The target is a four-helix bundle protein from Bacteroidota, possibly one domain of a larger chain. Its site was mostly helical, a hydrophobic patch bordered by acidic side chains, and the binder was an antibody Fv.

Target sequence: MEKIEFIKQFKNRTKKLSVDIILMYNTLKKTEATKVIGYQIIKSATSTAANYRASCISRSKKEFYSKISITVEEADETVFWLEILRDSELASRKIIDPLLKEAEEIVKVVSKARKNTSFD

Starting design: VH: QVQLVQSGAEVKKPGASVKVSCKAFGYTSTDDLIHWVRQAPGQGLEWVGWILVIIGLTRYAQKFQGRVTMTRDTSISTAYMELSRLRSDDTAVYYCARRNRRIRTAMDSWGQGTMVTVSS VL: DIQMTQSPSSVSASVGDRVTIACQASQYIDDYLNWYQQRPGKAPQLLIYKASNLASGVPSRFSGSGSGTDFTLTINSLQPEDFATYYCQQGYSTPYTFGGGTKLEIK

Co-folded model of the target and the binder:
């Protein structure tokens, strides 16, 4: 797969995760707990998508590394909140497990992209 | 460099309650997950439950449900575990342990432990 | 509840040896397996999280592997300070159960 096609697909992948998380939140019983967690996870998921897109238009390797580092942190935070929803049983494993697997894959991909970035 | 400091050893009679405190130092975030784990003399580790500090959401192991209450006071960075209707087989060292959402580790910081002895 | 079975329950080894400790889950836990070291009289300390990731400050002689139900902790070139009890713990489903422990004794 060419680099340009991979980037296009991965931009869509991070956006799709954000949309899927919003749709999942819409199915939850609304309590103080689910509202606080929902705000946090929607913020981190959408930030992942936005910062990945920003990294793709970076003007330097240093700027790319900065943006991809934020992307890694926000993707990892998204994983954390999915784990909280699962382990608190505020959302079912049937709904959470596919989202959690996808978020973990996104973390792996963006972590590798950061690791492979050279400043020389 | 989070440090967790627990309250001192306690000796209780069967039927009493105990409340163990866990104070966090060198850190001000309210988004931690605080676990409680116990270890009877000469025995392995047993998970009691967790509390999500930001909202006070809790999960307990079924065997402690109805006897354990976990709370926190965010103004003094302190979590509490209260165990009621104590029995001799509740004699154990009780640990608090932290999972920081940013570093995505299981229980990456542990308190020093609080010995609770239940004897008639 | 998910039961975690560790083997062996104890092992005696010399400085410089390679030691392996096994942990088996009673059901699928993906890679949500953590390893802790507990020295006598001390609180447990995290060694490995998510099956194979070294925690901060853990020497590279420690490594973890496995997924699904079968996991291994390996200590290469055993050092005197590695005398401790080692616990596995699953983070897949509450309650987050621990293995029974493996006591490592230095000859």
């Amino acid at each position: 797969m060419e680099k340009i096609e991979f980037i296009k697909q991965f931009k869509n992948r991070t956006k799709k995760l954000s949309v899927d998380i919003i749709l999942m939140y819409n199915t939850l019983k609304k309590t103080e707990a689910t509202k606080v967690i929902g705000y946090q996870i929607i913020k981190s998921a959408t930030s992942t998508a936005a910062n990945y897109r920003a990294s793709c238009i970076s003007r330097s390797k240093k700027e790319f590394y900065s943006k991809i580092s934020i992307t890694v942190e926000e993707a990892d935070e998204t994983v954390f909140w999915l784990e909280i929803l699962r382990d608190s049983e505020l959302a079912s494993r049937k709904i959470i497990d596919p989202l959690l697997k996808e978020a973990e894959e996104i973390v792996k991909v963006v972590s590798k992209a950061r690791k492979n970035t050279s400043f020389d | 460099q989070v440090q967790l400091v627990q309250s001192g050893a306690e000796v209780k009679k069967p039927g009493a309650s105990v409340k163990v405190s866990c104070k966090a130092f060198g850190y001000t975030s309210t988004d931690d997950l605080i676990h409680w784990v116990r270890q009877a003399p000469g025995q392995g580790l047993e998970w009691v439950g967790w509390i999500l500090v930001i909202i006070g959401l809790t999960r307990y192991a079924q065997k402690f449900q109805g006897r354990v209450t976990m709370t926190r006071d965010t103004s003094i960075s302190t979590a509490y575990m209260e165990l009621s209707r104590l029995r001799s087989d509740d004699t154990a060292v009780y640990y608090c342990a932290r999972r920081n959402r940013r570093i995505r580790t299981a229980m990456d910081s542990w308190g020093q432990g609080t010995m609770v002895t239940v004897s008639s | 509840d998910i039961q975690m079975t560790q083997s062996p329950s104890s092992v005696s080894a010399s400085v410089g040896d390679r030691v392996t400790i096994a942990c088996q889950a009673s059901q699928y836990i993906d890679d949500y397996l953590n390893w802790y070291q507990q020295r006598p009289g001390k609180a447990p300390q995290l060694l490995i999280y998510k099956a194979s990731n070294l925690a901060s400050g853990v020497p590279s002689r420690f490594s973890g592997s496995g997924s699904g139900t079968d996991f291994t902790l390996t200590i290469n070139s055993l050092q005197p300070e590695d005398f401790a009890t080692y616990y596995c713990q699953q983070g897949y489903s509450t309650p987050y159960t621990f293995g029974g422990g493996t006591k490592l004794e230095i000859k």

Numbering is sequential along each chain rather than by an antibody scheme. All structures and changes in binding described here were computed, and none was measured.

Initially, the heavy-chain loops covered target Ala33, Val36, Ile37, Phe80, Trp81 and Ile84, with CDR-H3 arginines reaching the acidic border. The light chain met target Glu83, Asp87, Arg93, Lys101 and Glu104.

## Round 1: light-chain D30Q

Per the model, binding after light-chain D30Q moved neither up nor down, and the starting design remained the running best. The aspartate had formed a salt bridge with target Lys101 while lying near the like-charged Glu104, which glutamine only grazed. Losing an attraction and a repulsion together may have cancelled out.

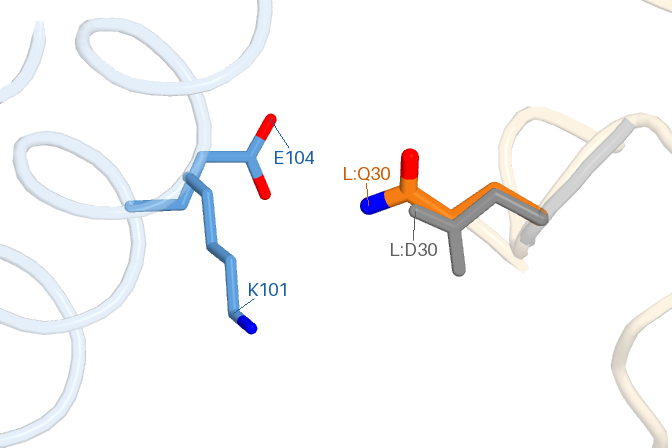
Light-chain D30Q, with the old side chain in gray, the new one in orange, and target Lys101 and Glu104 in blue. In every panel, a dashed line is a polar contact in that particular model; some don't hold up in repeat predictions, and the text doesn't count them.

## Round 2: heavy-chain I55Q, light-chain D30R

With heavy-chain I55Q and light-chain D30R in place, the binder was predicted to bind far worse, and both were dropped. No reliable pose emerged. Heavy-chain Ile55 had rested against target Ala33, Val36 and Ile37, a nonpolar surface that probably suited glutamine poorly. The new arginine could also have repelled target Lys101.

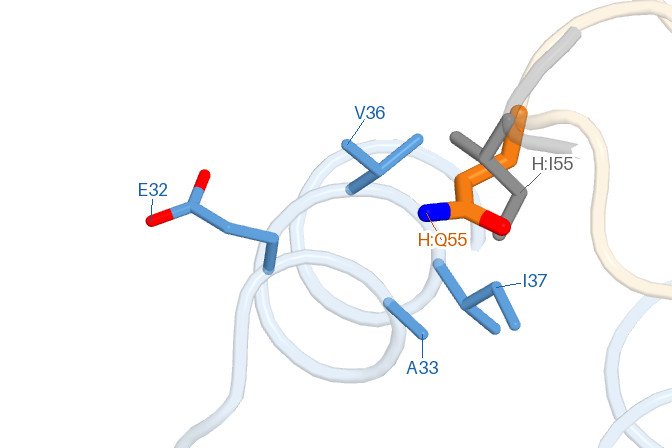
Heavy-chain I55Q beside target Glu32, Ala33, Val36 and Ile37.

## Round 3: light-chain G91A

Light-chain G91A seemed to help predicted binding and entered the running best. This CDR-L3 position hardly met the target: glycine brushed Arg86, and alanine brushed Arg86 and Asp87. Elsewhere, heavy-chain Asp31 gained packing against target Phe80, and heavy-chain Arg104 traded packing on Asp76 for Glu83. Alanine restricts the backbone more than glycine and may have steadied the loop, since its own contacts explained little.

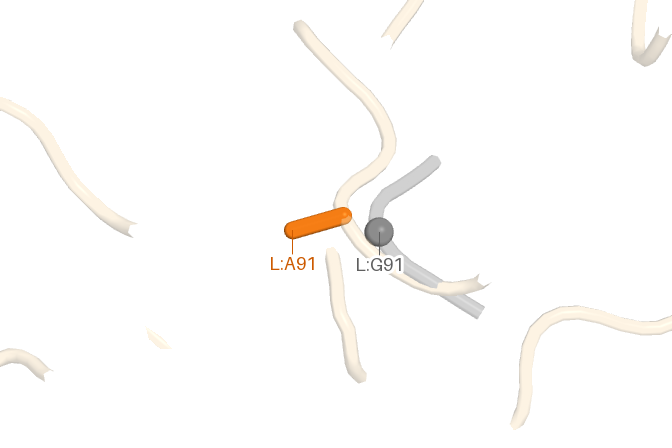
Light-chain G91A, with no target residue near enough to be drawn.

## Round 4: heavy-chain T30D

With heavy-chain T30D, the modelled grip was about the same, and threonine stayed. It had skimmed target Gln40 and Trp81 from CDR-H1, whereas aspartate made no lasting contact. The position apparently contributed little either way.

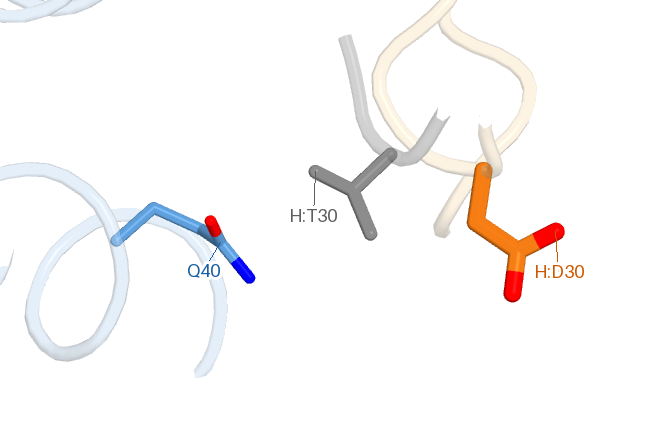
Heavy-chain T30D near target Gln40.

## Round 5: heavy-chain I55F and R59K, light-chain Y32H

Computed binding fell steeply after heavy-chain I55F and R59K with light-chain Y32H, and none was kept. The complex could not be placed with confidence. Phenylalanine may have crowded the surface around target Val36, lysine may have disturbed the arginine's salt bridge to Glu89, and histidine may have missed the tyrosine's hydrogen bonds to Glu83 and Glu104. These possibilities could not be separated.

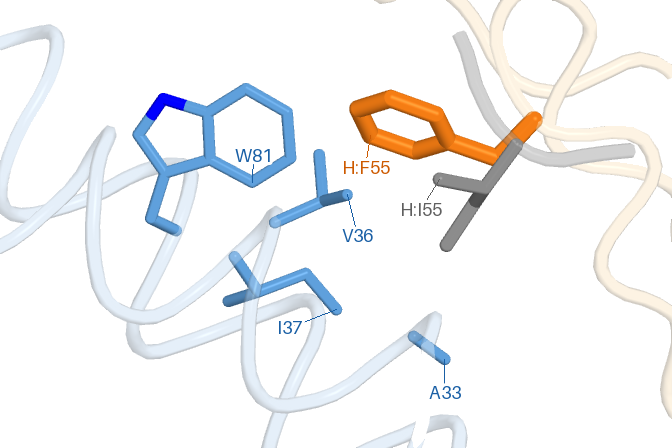
Heavy-chain I55F with target Ala33, Val36, Ile37 and Trp81.

## Round 6: light-chain T94N

With light-chain T94N in place, the binder was expected to bind worse, so the running best stood. Threonine had only brushed target Asp87, while asparagine hydrogen-bonded to its backbone. However, heavy-chain Arg59 lost its salt bridge to target Glu89 and bonded to the Ser88 backbone instead. The rearrangement may have cost more than it returned, even with a new bridge between heavy-chain Arg99 and target Glu83.

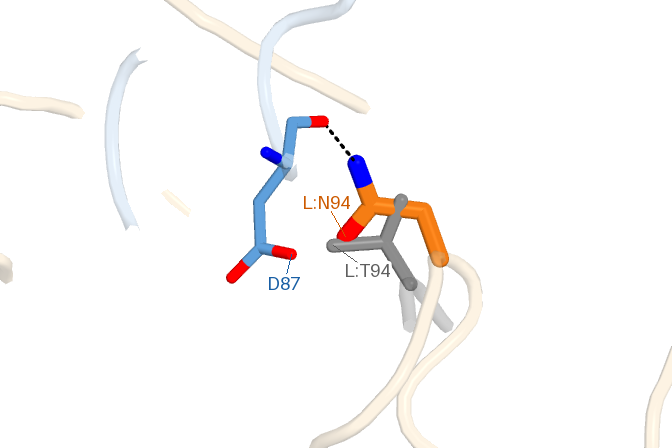
Light-chain T94N beside target Asp87.

## Round 7: heavy-chain L33Y and R101K, light-chain Y96W

Heavy-chain L33Y and R101K with light-chain Y96W seemed to hurt predicted binding severely and were discarded. The leucine had packed against target Ile84, the arginine had paired with Glu77, and the tyrosine had hydrogen-bonded to Asp87. Larger aromatic side chains might have overfilled the interface, but without a dependable pose that remained conjecture.

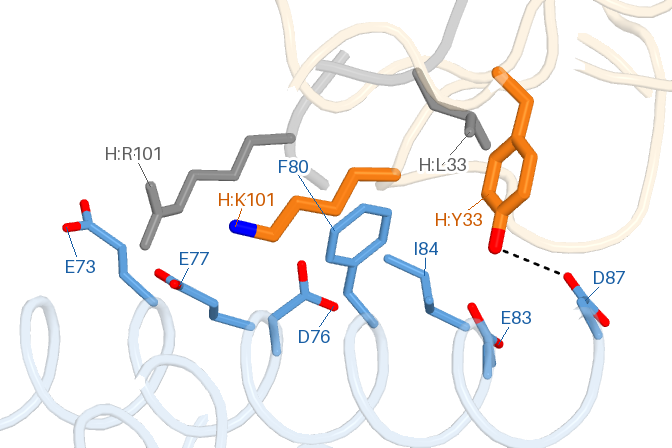
Heavy-chain L33Y and R101K with target residues including Glu77, Phe80 and Ile84.

## Round 8: heavy-chain R99K, light-chain T94K

With heavy-chain R99K and light-chain T94K, the binder gripped worse in the model, and neither was retained. Heavy-chain Lys99 formed a salt bridge with target Glu83 but gave up arginine's packing on Phe80. Light-chain Lys94 scarcely reached target Glu89, and heavy-chain Arg59 again lost its bridge there. Either the reduced cover of Phe80 or the broken bridge could have been responsible.

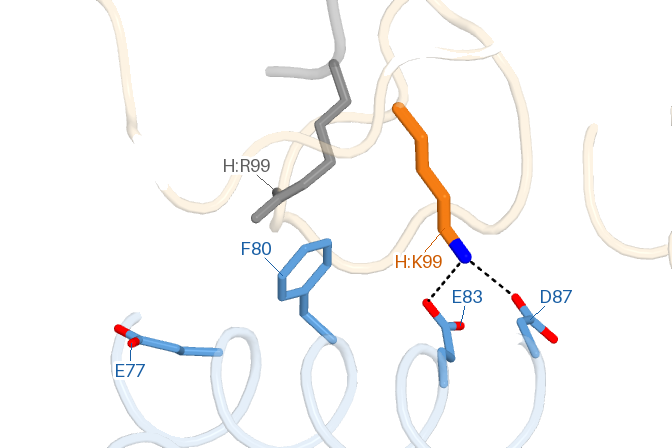
Heavy-chain R99K among target Glu77, Phe80, Glu83 and Asp87.

## Round 9: heavy-chain D31N and R101Y

Modelled binding moved upward after heavy-chain D31N and R101Y, and both joined the running best. Asparagine kept the packing on target Trp81, though not Phe80, and removed a negative charge near Glu77. Tyrosine exchanged arginine's salt bridge with Glu77 for packing on Glu77 and Phe80. Heavy-chain Leu52 also gained contact with target Ile37 and Phe80. Less repulsion and fuller cover of the hydrophobic patch plausibly helped, although neither substitution was tested alone.

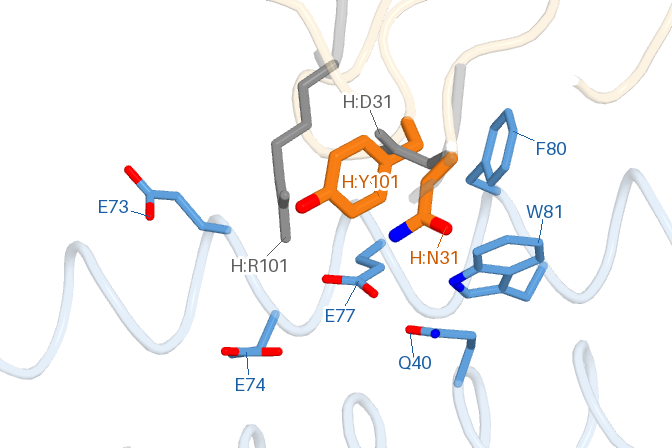
Heavy-chain D31N and R101Y with target residues including Glu77, Phe80 and Trp81.

## Round 10: heavy-chain L52I

Carrying heavy-chain L52I, the binder was predicted to bind far worse, and leucine stayed. From CDR-H2, leucine had spanned target Ile37, Phe80 and Trp81, whereas isoleucine lay against Trp81 and Ile84. Heavy-chain Arg59 also lost its hydrogen bond to the target Asp87 backbone. Because the isomers differ only in branching, shape probably mattered here beyond hydrophobicity alone.

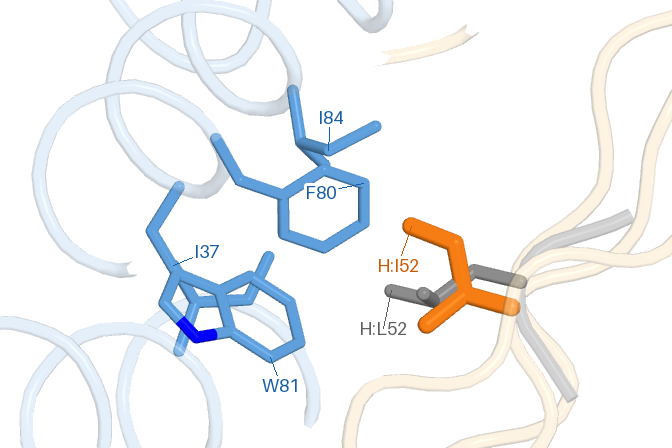
Heavy-chain L52I against target Ile37, Phe80, Trp81 and Ile84.

## Round 11: heavy-chain I54L and I103V, light-chain Y96F

Heavy-chain I54L and I103V with light-chain Y96F appeared to hurt computed binding, and the set was rejected. Heavy-chain Leu54 extended its packing from target Val36 to Gln40 and Trp81, while the valine, like isoleucine, only grazed Asp76. Phenylalanine still lay against target Asp87 but could not hydrogen-bond to it. Indirect losses may have mattered, as heavy-chain Leu52 left target Ile37 and heavy-chain Arg102 lost its salt bridge to Glu74.

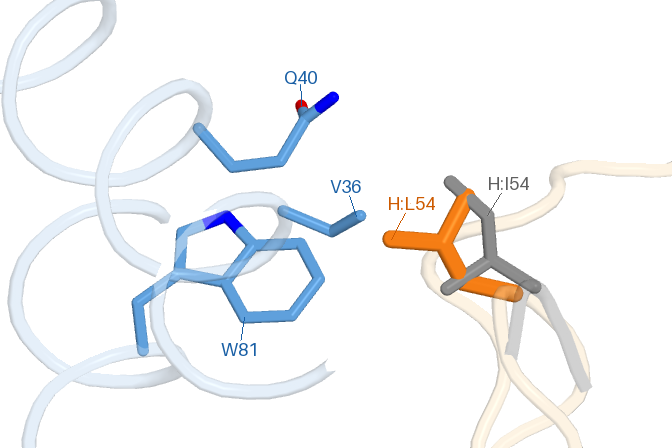
Heavy-chain I54L beside target Val36, Gln40 and Trp81.

## Round 12: heavy-chain N100H and T105S, light-chain Y96F

With heavy-chain N100H and T105S plus light-chain Y96F, the predicted grip improved, and all three entered the running best. Before and after, heavy-chain position 100 merely brushed target Phe80 and position 105 made no stable contact. Phenylalanine again kept the packing on target Asp87 without the hydrogen bond, and heavy-chain Trp50 gained packing there. That bond was apparently dispensable, but the contacts did not clearly explain the gain.

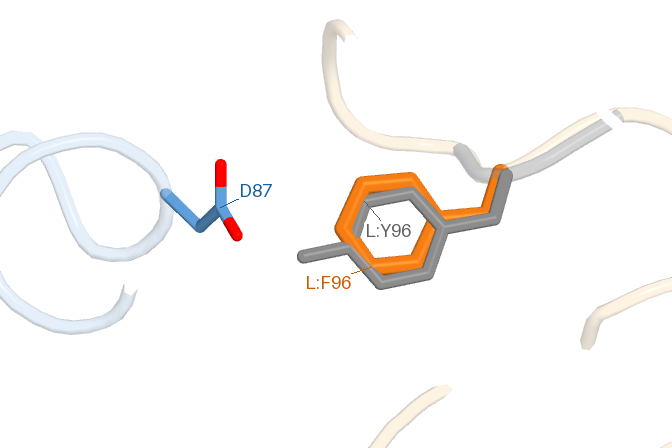
Light-chain Y96F beside target Asp87.

## Round 13: heavy-chain R102A, light-chain S93G

Per the model, binding declined after heavy-chain R102A and light-chain S93G, and both were dropped. The arginine had formed salt bridges with target Glu73, Glu74 and Glu77, despite the nearby Lys43, while alanine barely reached Glu73 and Asp76. Light-chain position 93 touched the target only lightly in either form. Lost charge pairing was the likelier cause, though glycine may also have loosened CDR-L3.

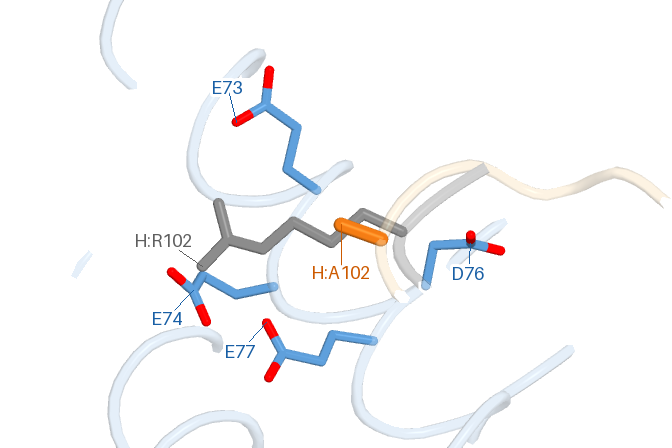
Heavy-chain R102A facing target Glu73, Glu74, Asp76 and Glu77.

## Round 14: heavy-chain I103V, light-chain T94V

With heavy-chain I103V and light-chain T94V in place, expected binding was about the same, and neither was adopted. Heavy-chain position 103 went from no steady contact to grazing target Asp76. Light-chain Val94 packed against target Asp87, which threonine had only brushed, but some heavy-chain packing on Ser88 and Glu89 was lost. Valine's resemblance in shape to threonine may explain why it was tolerated where asparagine was not.

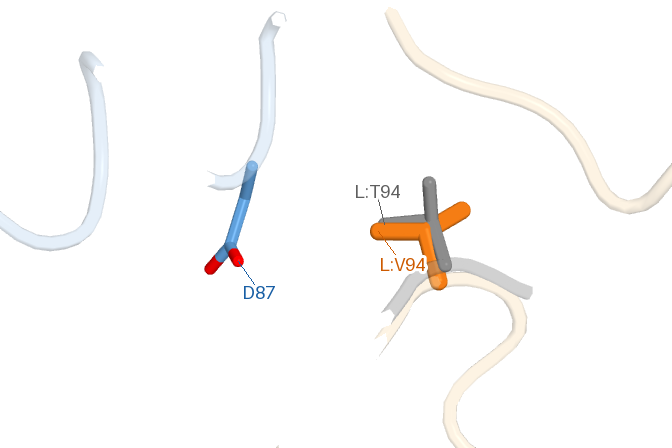
Light-chain T94V next to target Asp87.

## Round 15: heavy-chain V53P, I54L and I103V

Heavy-chain V53P, I54L and I103V seemed to do little to predicted binding, leaving the running best unchanged. Position 53 stayed off the target, and position 103 remained marginal. Heavy-chain Leu54 added target Trp81 to its Val36 contact, but heavy-chain Leu52 lost Ile37, as in round 11. One leucine's gain may have offset the other's loss.

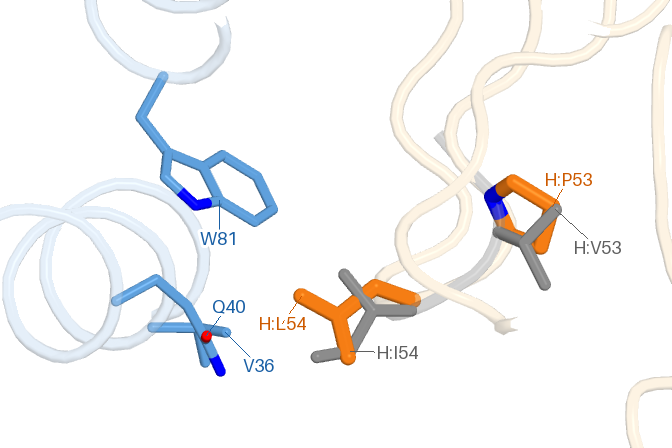
Heavy-chain I54L and V53P with target Val36, Gln40 and Trp81.

## Round 16: heavy-chain I103V, light-chain A55L and T94V

With heavy-chain I103V and light-chain A55L and T94V, the binder held on about as well in the model, and none was carried forward. Light-chain position 55, in CDR-L2, made no persistent contact as alanine or leucine. The heavy-chain and light-chain valines only skimmed target Asp76 and Asp87, respectively, consistent with peripheral roles.

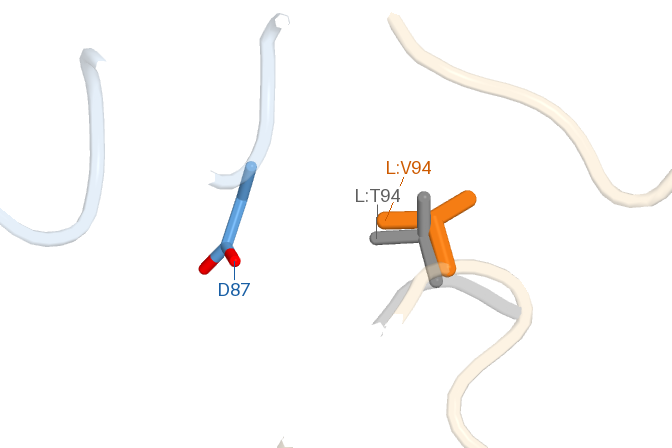
Light-chain T94V with target Asp87.

## Round 17: heavy-chain Y101R, light-chain Y32H

Computed binding dropped sharply after heavy-chain Y101R and light-chain Y32H, and both were rejected. The restored arginine kept tyrosine's packing on target Glu77 and Phe80 and added a salt bridge to Glu77. Light-chain Tyr32 had hydrogen-bonded to target Arg86 and Glu104, which the shorter histidine hardly reached. Heavy-chain contacts with target Ile37, Asp87 and Ser88 were lost too. Histidine was the stronger suspect, having also featured in round 5, but it was never isolated.

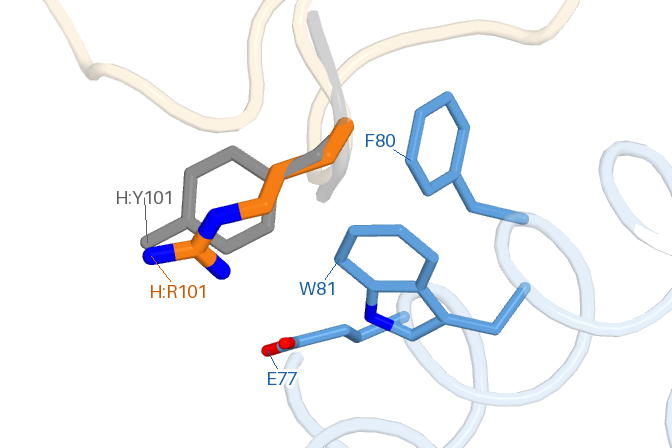
Heavy-chain Y101R against target Glu77, Phe80 and Trp81.

## The resulting design

The best design overall came from round 12 and was predicted to bind far better than the start. It carried heavy-chain D31N, N100H, R101Y and T105S with light-chain G91A and Y96F.

Final design: VH: QVQLVQSGAEVKKPGASVKVSCKAFGYTSTNDLIHWVRQAPGQGLEWVGWILVIIGLTRYAQKFQGRVTMTRDTSISTAYMELSRLRSDDTAVYYCARRHYRIRSAMDSWGQGTMVTVSS VL: DIQMTQSPSSVSASVGDRVTIACQASQYIDDYLNWYQQRPGKAPQLLIYKASNLASGVPSRFSGSGSGTDFTLTINSLQPEDFATYYCQQAYSTPFTFGGGTKLEIK

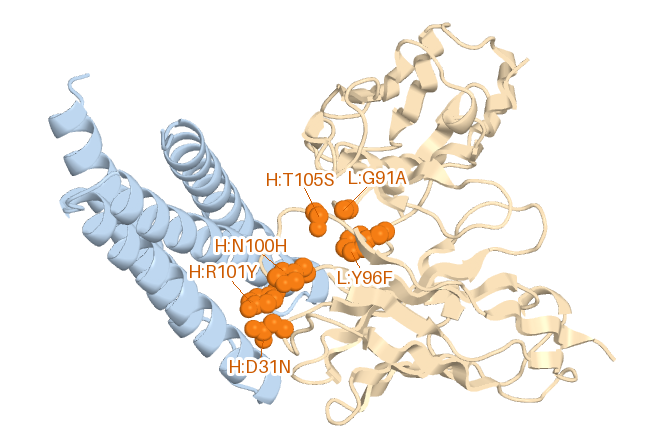
The whole final complex, with the target in pale blue, the binder in pale orange, and side chains that differ from the start as orange spheres.

The predictions favored closely fitted cover of the target's hydrophobic patch. On the heavy chain, that meant Leu52 across target Ile37, Phe80 and Trp81, Ile55 against Ala33, Val36 and Ile37, and Leu33 against Phe80 and Ile84. Neutral heavy-chain Asn31 and aromatic Tyr101 were favored as a pair.

Around the patch, the preferred design met target acids with heavy-chain arginines: Arg59 at Glu89, Arg99 at Glu83, and Arg102 at Glu73, Glu74 and Glu77. On the light chain, it used Tyr32 to hydrogen-bond to target Arg86 and Glu104, alanine rather than glycine at 91, a compact branched side chain at 94, and Phe96 against target Asp87.

The predictions argued most directly against isoleucine at heavy-chain 52 and asparagine at light-chain 94. On the weaker evidence of combined substitutions, they also disfavored polar or bulky replacements for heavy-chain Ile55, removal of heavy-chain Arg99 or Arg102, histidine at light-chain 32, and larger aromatics at heavy-chain 33 or light-chain 96. Overall, they favored preserving the fit over the hydrophobic patch above adding an individual hydrogen bond or salt bridge.